A tryptophan in a loop near the N-terminus stood out at this site on the NF045616 family extracytoplasmic (lipo)protein of Acinetobacter gerneri, a surface it shared with several tyrosines and a mix of charged residues. The binder was a nanobody (VHH). All structures and binding effects here were computed, and none was measured.

Target sequence: MNKILLILCLFFLNCSAYAWPNKELFTVVKGENVCVYTQDKNTSPEDKRIYLYMGEIHPNQAYKTSYSKLYTDKTPPIEKKDCIKINQSNFKYNIPYEITLDMERVYSTRICVNKNANAIYLTQVTDGFNC

Starting nanobody: QVQLVESGGGLVQAGGSLRLSCAASGINFDNNAMGWYRQAPGKERELVAGIRLMSGRTYYADSVKGRFTISRDNAKNTVYLQMNSLKPEDTAVYYCAAERPLINAKTYWGQGTQVTVSS

Modelled complex:
Amino acid sequence: MNKILLILCLFFLNCSAYAWPNKELFTVVKGENVCVYTQDKNTSPEDKRIYLYMGEIHPNQAYKTSYSKLYTDKTPPIEKKDCIKINQSNFKYNIPYEITLDMERVYSTRICVNKNANAIYLTQVTDGFNC
Amino acid sequence: QVQLVESGGGLVQAGGSLRLSCAASGINFDNNAMGWYRQAPGKERELVAGIRLMSGRTYYADSVKGRFTISRDNAKNTVYLQMNSLKPEDTAVYYCAAERPLINAKTYWGQGTQVTVSS
Repeated sequence: MNKILLILCLFFLNCSAYAWPNKELFTVVKGENVCVYTQDKNTSPEDKRIYLYMGEIHPNQAYKTSYSKLYTDKTPPIEKKDCIKINQSNFKYNIPYEITLDMERVYSTRICVNKNANAIYLTQVTDGFNC
Repeated sequence: QVQLVESGGGLVQAGGSLRLSCAASGINFDNNAMGWYRQAPGKERELVAGIRLMSGRTYYADSVKGRFTISRDNAKNTVYLQMNSLKPEDTAVYYCAAERPLINAKTYWGQGTQVTVSS
């Protein structure tokens, strides 16, 4: 209860000076894919369009999309079982990426993709730009 | 270099309309959002309306829904705020902003344009 309220207050104060609110995008590894989902129950885009895009993030440089897809009439990726797959070949290893899913709401995350033996794994981006 | 140039502010009677424009340069339109914030004397700056430049999806503060319309012209790198049915409570300095909708995204600001709504 108190942690949730404090987090909302901190984000609300920060959001008043910056971008409009966005929600967390969740990720999981499925084979050789990064798979994304929202956990935002009962959401669905009215126009049935889901935009997925990502790009490398670099300090003091404008964001540039390196991968994008438009889905029409796709099941919204609410739960892990319905997640949208992005093949690992679209990522450079140990480079921070920002992934954005734009549907009824906007969801984003920053991750790095790395490989250990024959399996990929994900790490969260720290300090905005570090894997 | 990112630059935002605002125009269209002024004095208008209650019930009137104004159209604000924000011309942007130095921005990649793929993943940016642009929007309008406002700040009245003695109040915090608040997000009024926003638009995602790739999808065209919009956001409105509850206080302006149905009266204000944000739109874009990607060919001109320009975002507009059509303000209809203006109220004295809408009196503020209006700021154009360009930002990515991500935690820790850098925000670029215009210098602001005054909107004054007389009763």

Residues were numbered sequentially along each chain, without an antibody scheme. At the start, CDR1 lay against target W20, Y53, Y63 and T65, CDR2 gathered around target D102, and CDR3 reached target E98 and R110. Each variant was made from the best design so far, the incumbent, and its changes were kept only if it took over.

The first variant combined A33Y and S55F. Binder A33 had rested on target W20, while binder S55 touched target Y51 and hydrogen-bonded to target D102. Binding dropped, per the model. No reliable pose emerged, so crowding by either new ring was only a possible explanation.

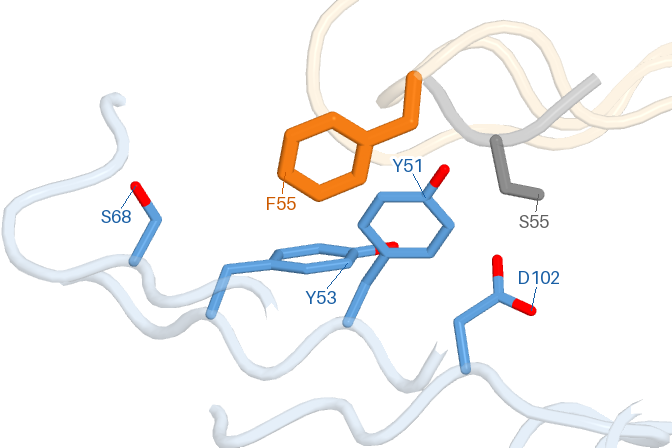
S55F near target Y51, Y53 and D102, with the old side chain gray, the new one orange and target residues blue. These views use one predicted model apiece and draw its polar contacts as dashes; the text goes by what most predictions agree on, which may be fewer bonds.

L102E replaced a CDR3 leucine that lay against target E98 and S108. The variant showed essentially unchanged predicted binding. The glutamate only grazed target E98 and R110, and in the shifted pose binder R100 lost its salt bridge to target E98. The leucine appeared dispensable.

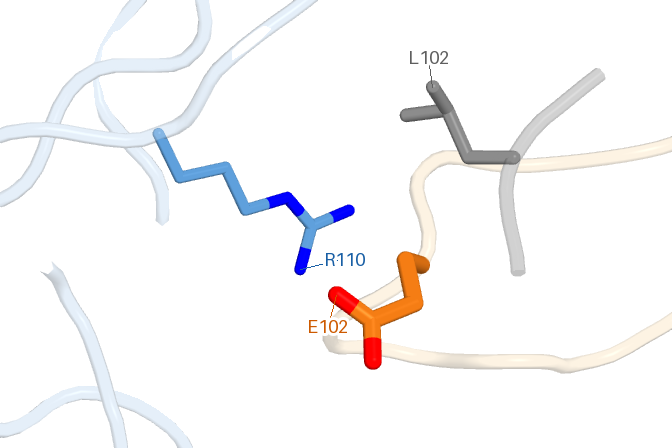
L102E beside target R110, with the old binder laid onto the new pose.

G50W and I103L came together. Binder G50 had skimmed target W20, and the backbone of binder I103 had hydrogen-bonded to target R110. Modelled binding was on par with the incumbent's. Neither new side chain made much contact, and the backbone of binder L102 took over the bond to target R110, perhaps offsetting losses elsewhere.

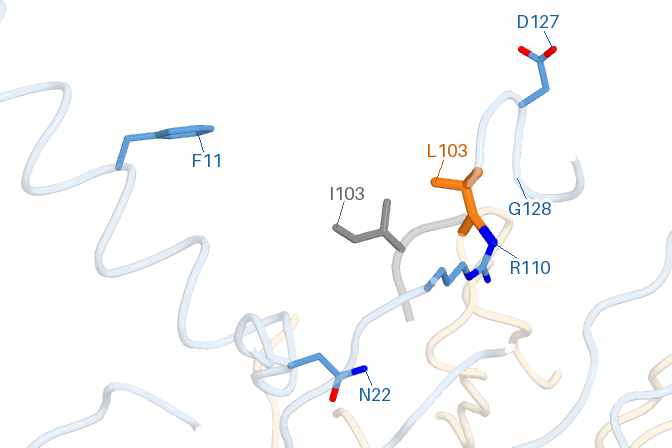
I103L with target N22, R110 and D127.

E99R and L102S both altered CDR3, where E99 had touched target A19 and bonded to its backbone, and L102 had leaned on target E98 and S108. The variant gained a great deal of predicted affinity and became the incumbent. In a shifted pose, binder R99 lay against target W20 and binder S102 hydrogen-bonded to target E98. Arginine suits an aromatic face and a hydroxyl suits a carboxylate, so either change or both could have been responsible.

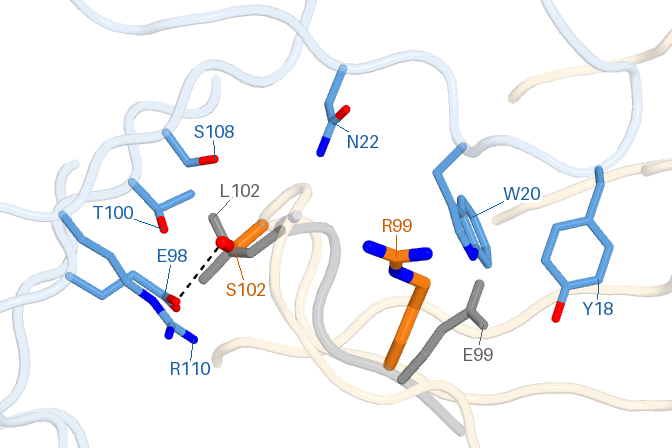
E99R and L102S with target W20, E98 and S108.

M54H changed a CDR2 methionine that now sat on target Y51. Binding fell sharply in the model. The histidine touched target Y51 and Y53, but binder R52 stopped packing against target D102, and binder S55 lost a backbone hydrogen bond to target R49. In this setting, the stiffer ring may have unsettled its CDR2 neighbours.

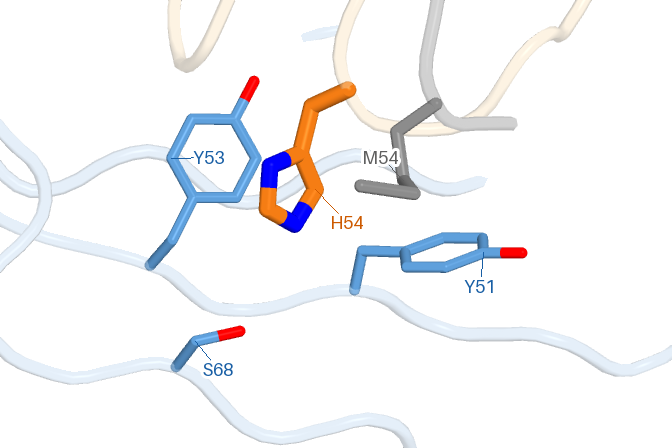
M54H with target Y51, Y53 and S68.

R52G removed a CDR2 side chain that formed a salt bridge with target D102, touched target V106 and bonded to the backbone of target M103 and E104. The variant showed far poorer predicted binding. It could not be placed with confidence, consistent with the loss of an anchor, although glycine may also have loosened the loop.

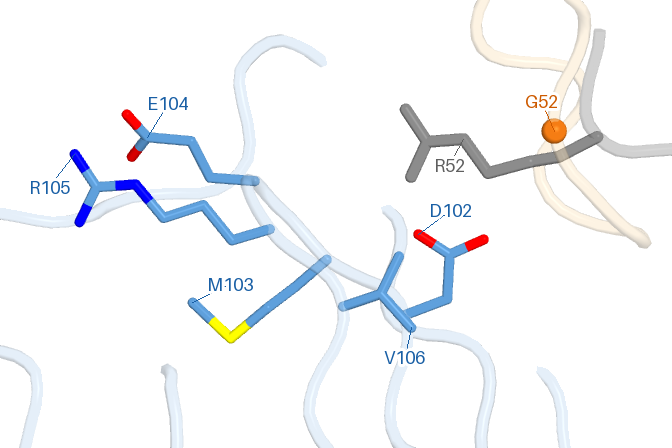
R52G with target D102, M103, E104 and V106.

R57H replaced another CDR2 arginine, which paired with target D47 and D102 and bonded to the backbone of target R49, D102 and M103. Computed binding was level with the incumbent's. The pose moved, and the histidine hydrogen-bonded to target D47 and the backbone of target M103 and E104. Those bonds, with less repulsion from target R49, may have made up for the salt bridges.

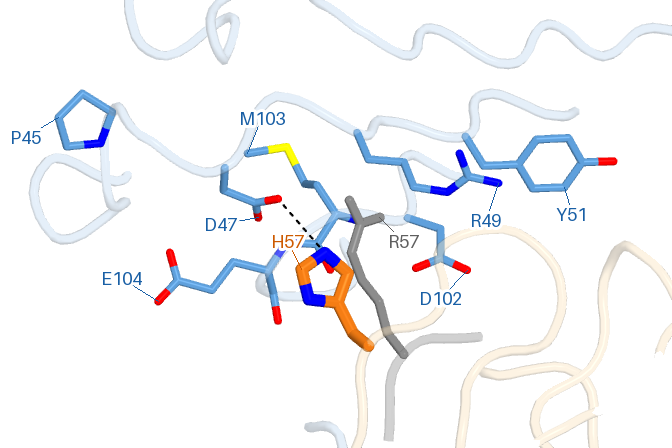
R57H with target D47, R49, M103 and E104.

A33M and N104M lengthened a CDR1 residue resting on target W20 and a CDR3 residue at the fringe of target R110. The variant kept its predicted affinity. Binder M33 stayed on the tryptophan and binder M104 settled against target R110 and G128, but the added contact apparently counted for little.

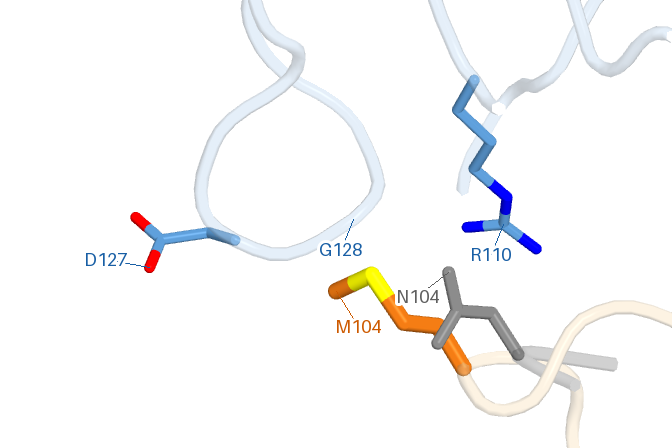
N104M with target R110, D127 and G128.

D30E and N31E were paired in CDR1. Binder D30 had hardly reached target Y53, whereas binder N31 lay against it and hydrogen-bonded to target Y63. Binding held steady, per the model. Binder E30 found no lasting partner, while binder E31 touched target Y63 and K64 and bonded to target T65, in what looked like an even trade.

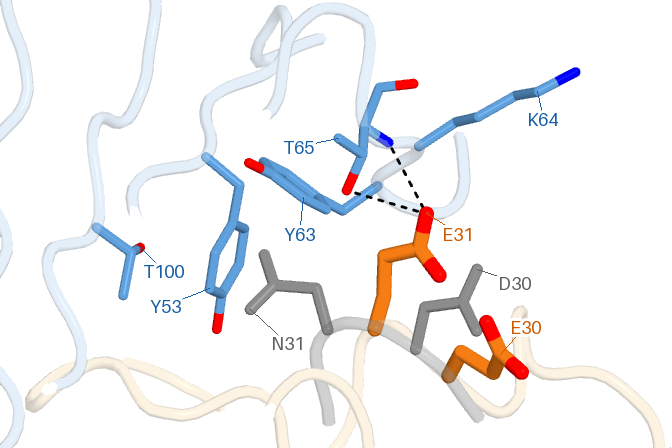
D30E and N31E with target Y53, Y63, K64 and T65.

N31E was then combined with P101L. Binder N31 had engaged target Y53 and Y63, while P101 in CDR3 touched target V106 and made a backbone hydrogen bond to target N22. The variant showed poorer predicted binding. The glutamate bonded to target Y51 and T65, and the leucine pressed on target D102 and V106. The shifted pose cost binder R57 its bonds to target D102, a possible cause that could not be assigned to either change.

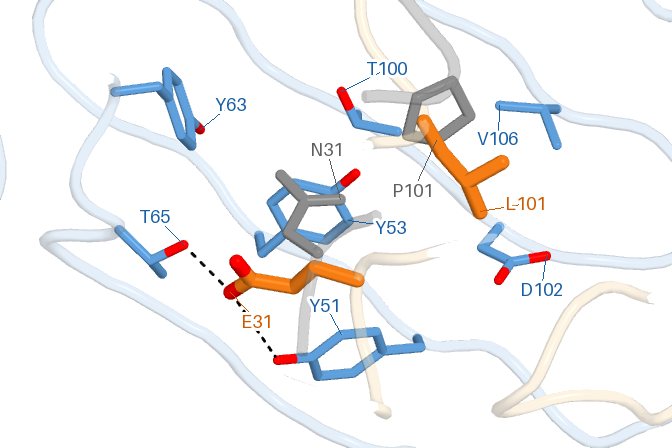
N31E and P101L with target Y51, T65, D102 and V106.

G35A and R57Q altered a CDR1 glycine in faint contact with target W20 and the arginine that bridged target D47 and D102. Modelled binding was far worse than the incumbent's, and no dependable pose was found. Glutamine may have failed where histidine had sufficed, or the added methyl may have crowded the tryptophan.

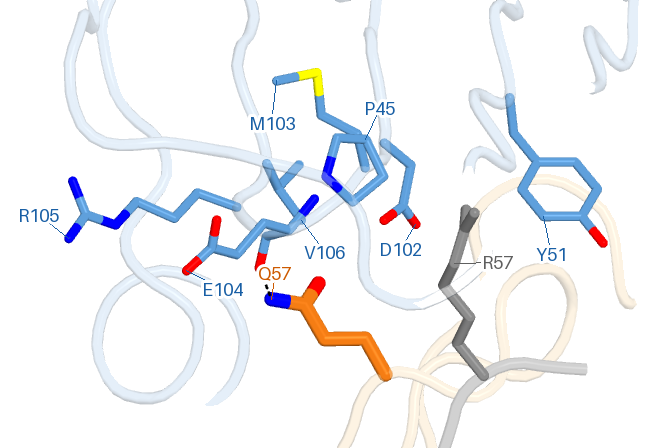
R57Q with target Y51, D102 and M103.

L53P replaced a CDR2 leucine that had no consistent contact with the target. The variant gained predicted affinity and became the incumbent, carrying E99R and L102S along. The proline only brushed target Y53 and D102, but the pose moved: binder N28 bonded to the backbone of target Y63, and binder N31 switched its hydrogen bond from target Y63 to T65. Proline restricts the backbone, so it probably acted through loop shape.

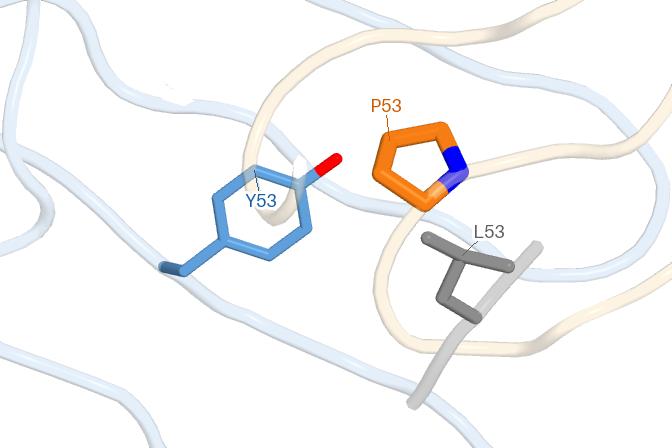
L53P beside target Y53.

N28L replaced the CDR1 asparagine that now touched target Y63 and bonded to its backbone. In the model, binding dropped. The leucine lay against target A62 and Y63, but its side chain could not hydrogen-bond, suggesting that the polar link was worth more than nonpolar contact.

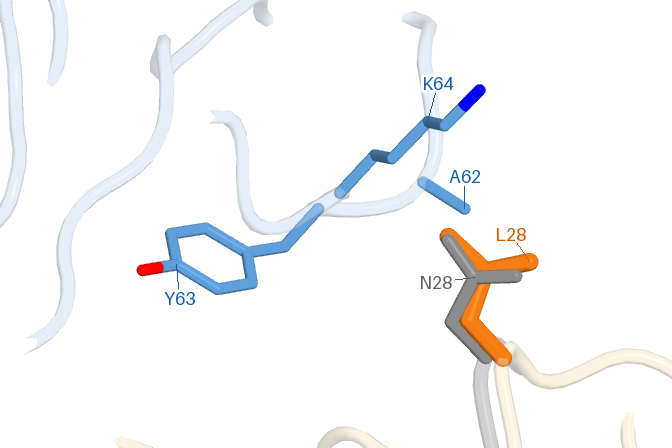
N28L with target A62, Y63 and K64.

N31E and M54H were next made together. Binder N31 had touched target Y63 and bonded to target T65, and binder M54 had rested on target Y53. The variant showed better predicted binding and became the incumbent. The glutamate lay along target Y63, K64 and T65, bonding to the threonine's side chain and backbone, while the histidine stayed on target Y53 and bonded to the same threonine. M54H alone had been very costly and N31E had brought no gain in other pairings, so the benefit probably depended on their meeting at target T65, on the loop shape set by L53P, or on both.

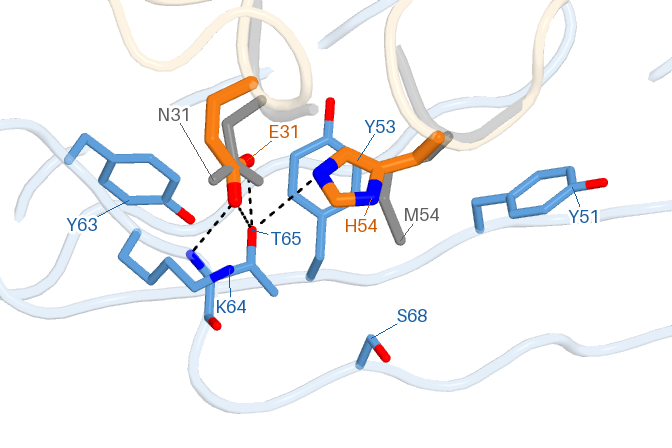
N31E and M54H with target Y53, Y63, K64 and T65.

A33P and R100M changed the alanine on target W20 and a CDR3 arginine that lay on target Y63 and formed a salt bridge with target E98, close to the like charge of target R110. Computed binding was far worse than the incumbent's. The proline still touched the tryptophan, but the methionine had no stable partner, and binder S102 lost its bond to target E98. Releasing that glutamate was a likely cause, though proline may also have strained CDR1.

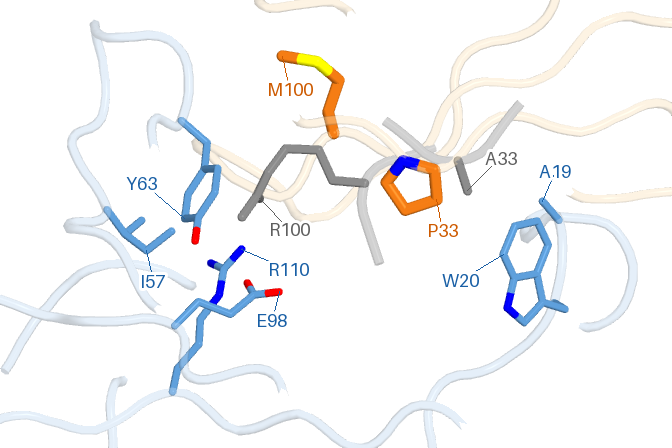
A33P and R100M with target W20, Y63, E98 and R110.

Y59N and R100K replaced a CDR2 tyrosine lying on target A19 and the same arginine at target Y63 and E98. The variant lost much of its predicted affinity. The asparagine touched target Y18, while the lysine held no regular contact despite keeping the charge. This suggested a need for arginine's flat, longer-reaching guanidinium group, although Y59N could have contributed.

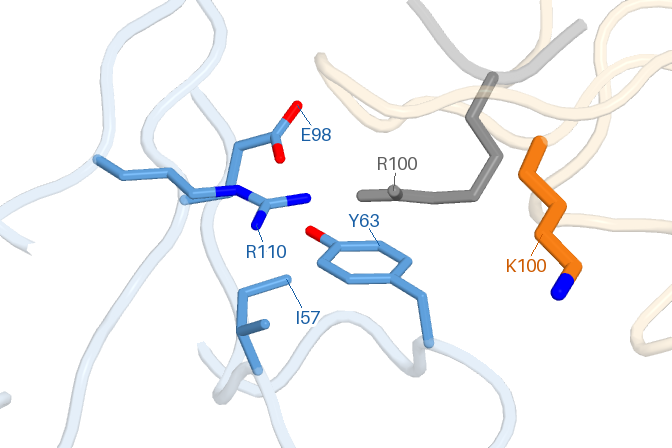
R100K with target I57, Y63, E98 and R110.

The best design overall carried N31E, L53P, M54H, E99R and L102S. Its interface was modelled with confidence, and it was predicted to bind far better than the starting nanobody.

Final sequence: QVQLVESGGGLVQAGGSLRLSCAASGINFDENAMGWYRQAPGKERELVAGIRPHSGRTYYADSVKGRFTISRDNAKNTVYLQMNSLKPEDTAVYYCAARRPSINAKTYWGQGTQVTVSS

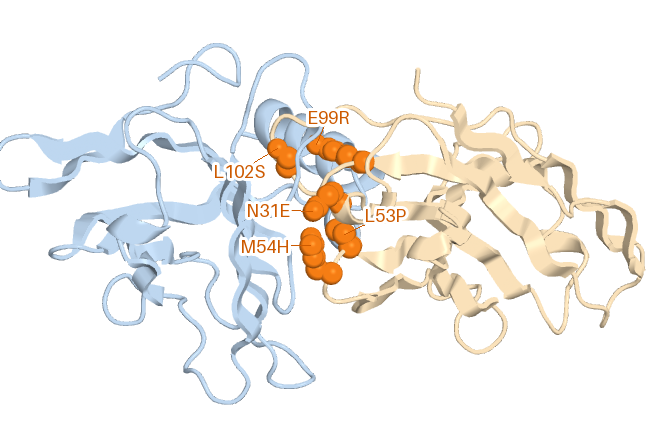
The whole final complex, with the target pale blue, the binder pale orange and the side chains that differ from the start as orange spheres.

The predictions favored a binder that met the target's acidic residues with arginines: binder R52 at target D102, binder R100 at target E98 and Y63, and binder R57 at target D47 and D102, a position where histidine did about as well. In CDR3, they favored R99 against target W20 together with a small hydrogen-bond donor, S102, at target E98. Along target Y63 to T65 they preferred polar partners, namely binder N28 and the E31 and H54 pair, with proline at binder position 53.

They argued against stripping the side chain from binder position 52, putting leucine at 28, or introducing H54 without E31 and P53. Less certainly, because the changes came in pairs, they also disfavored methionine or lysine at binder position 100, aromatic rings at 33 and 55, leucine at 101, and alanine at 35 with glutamine at 57.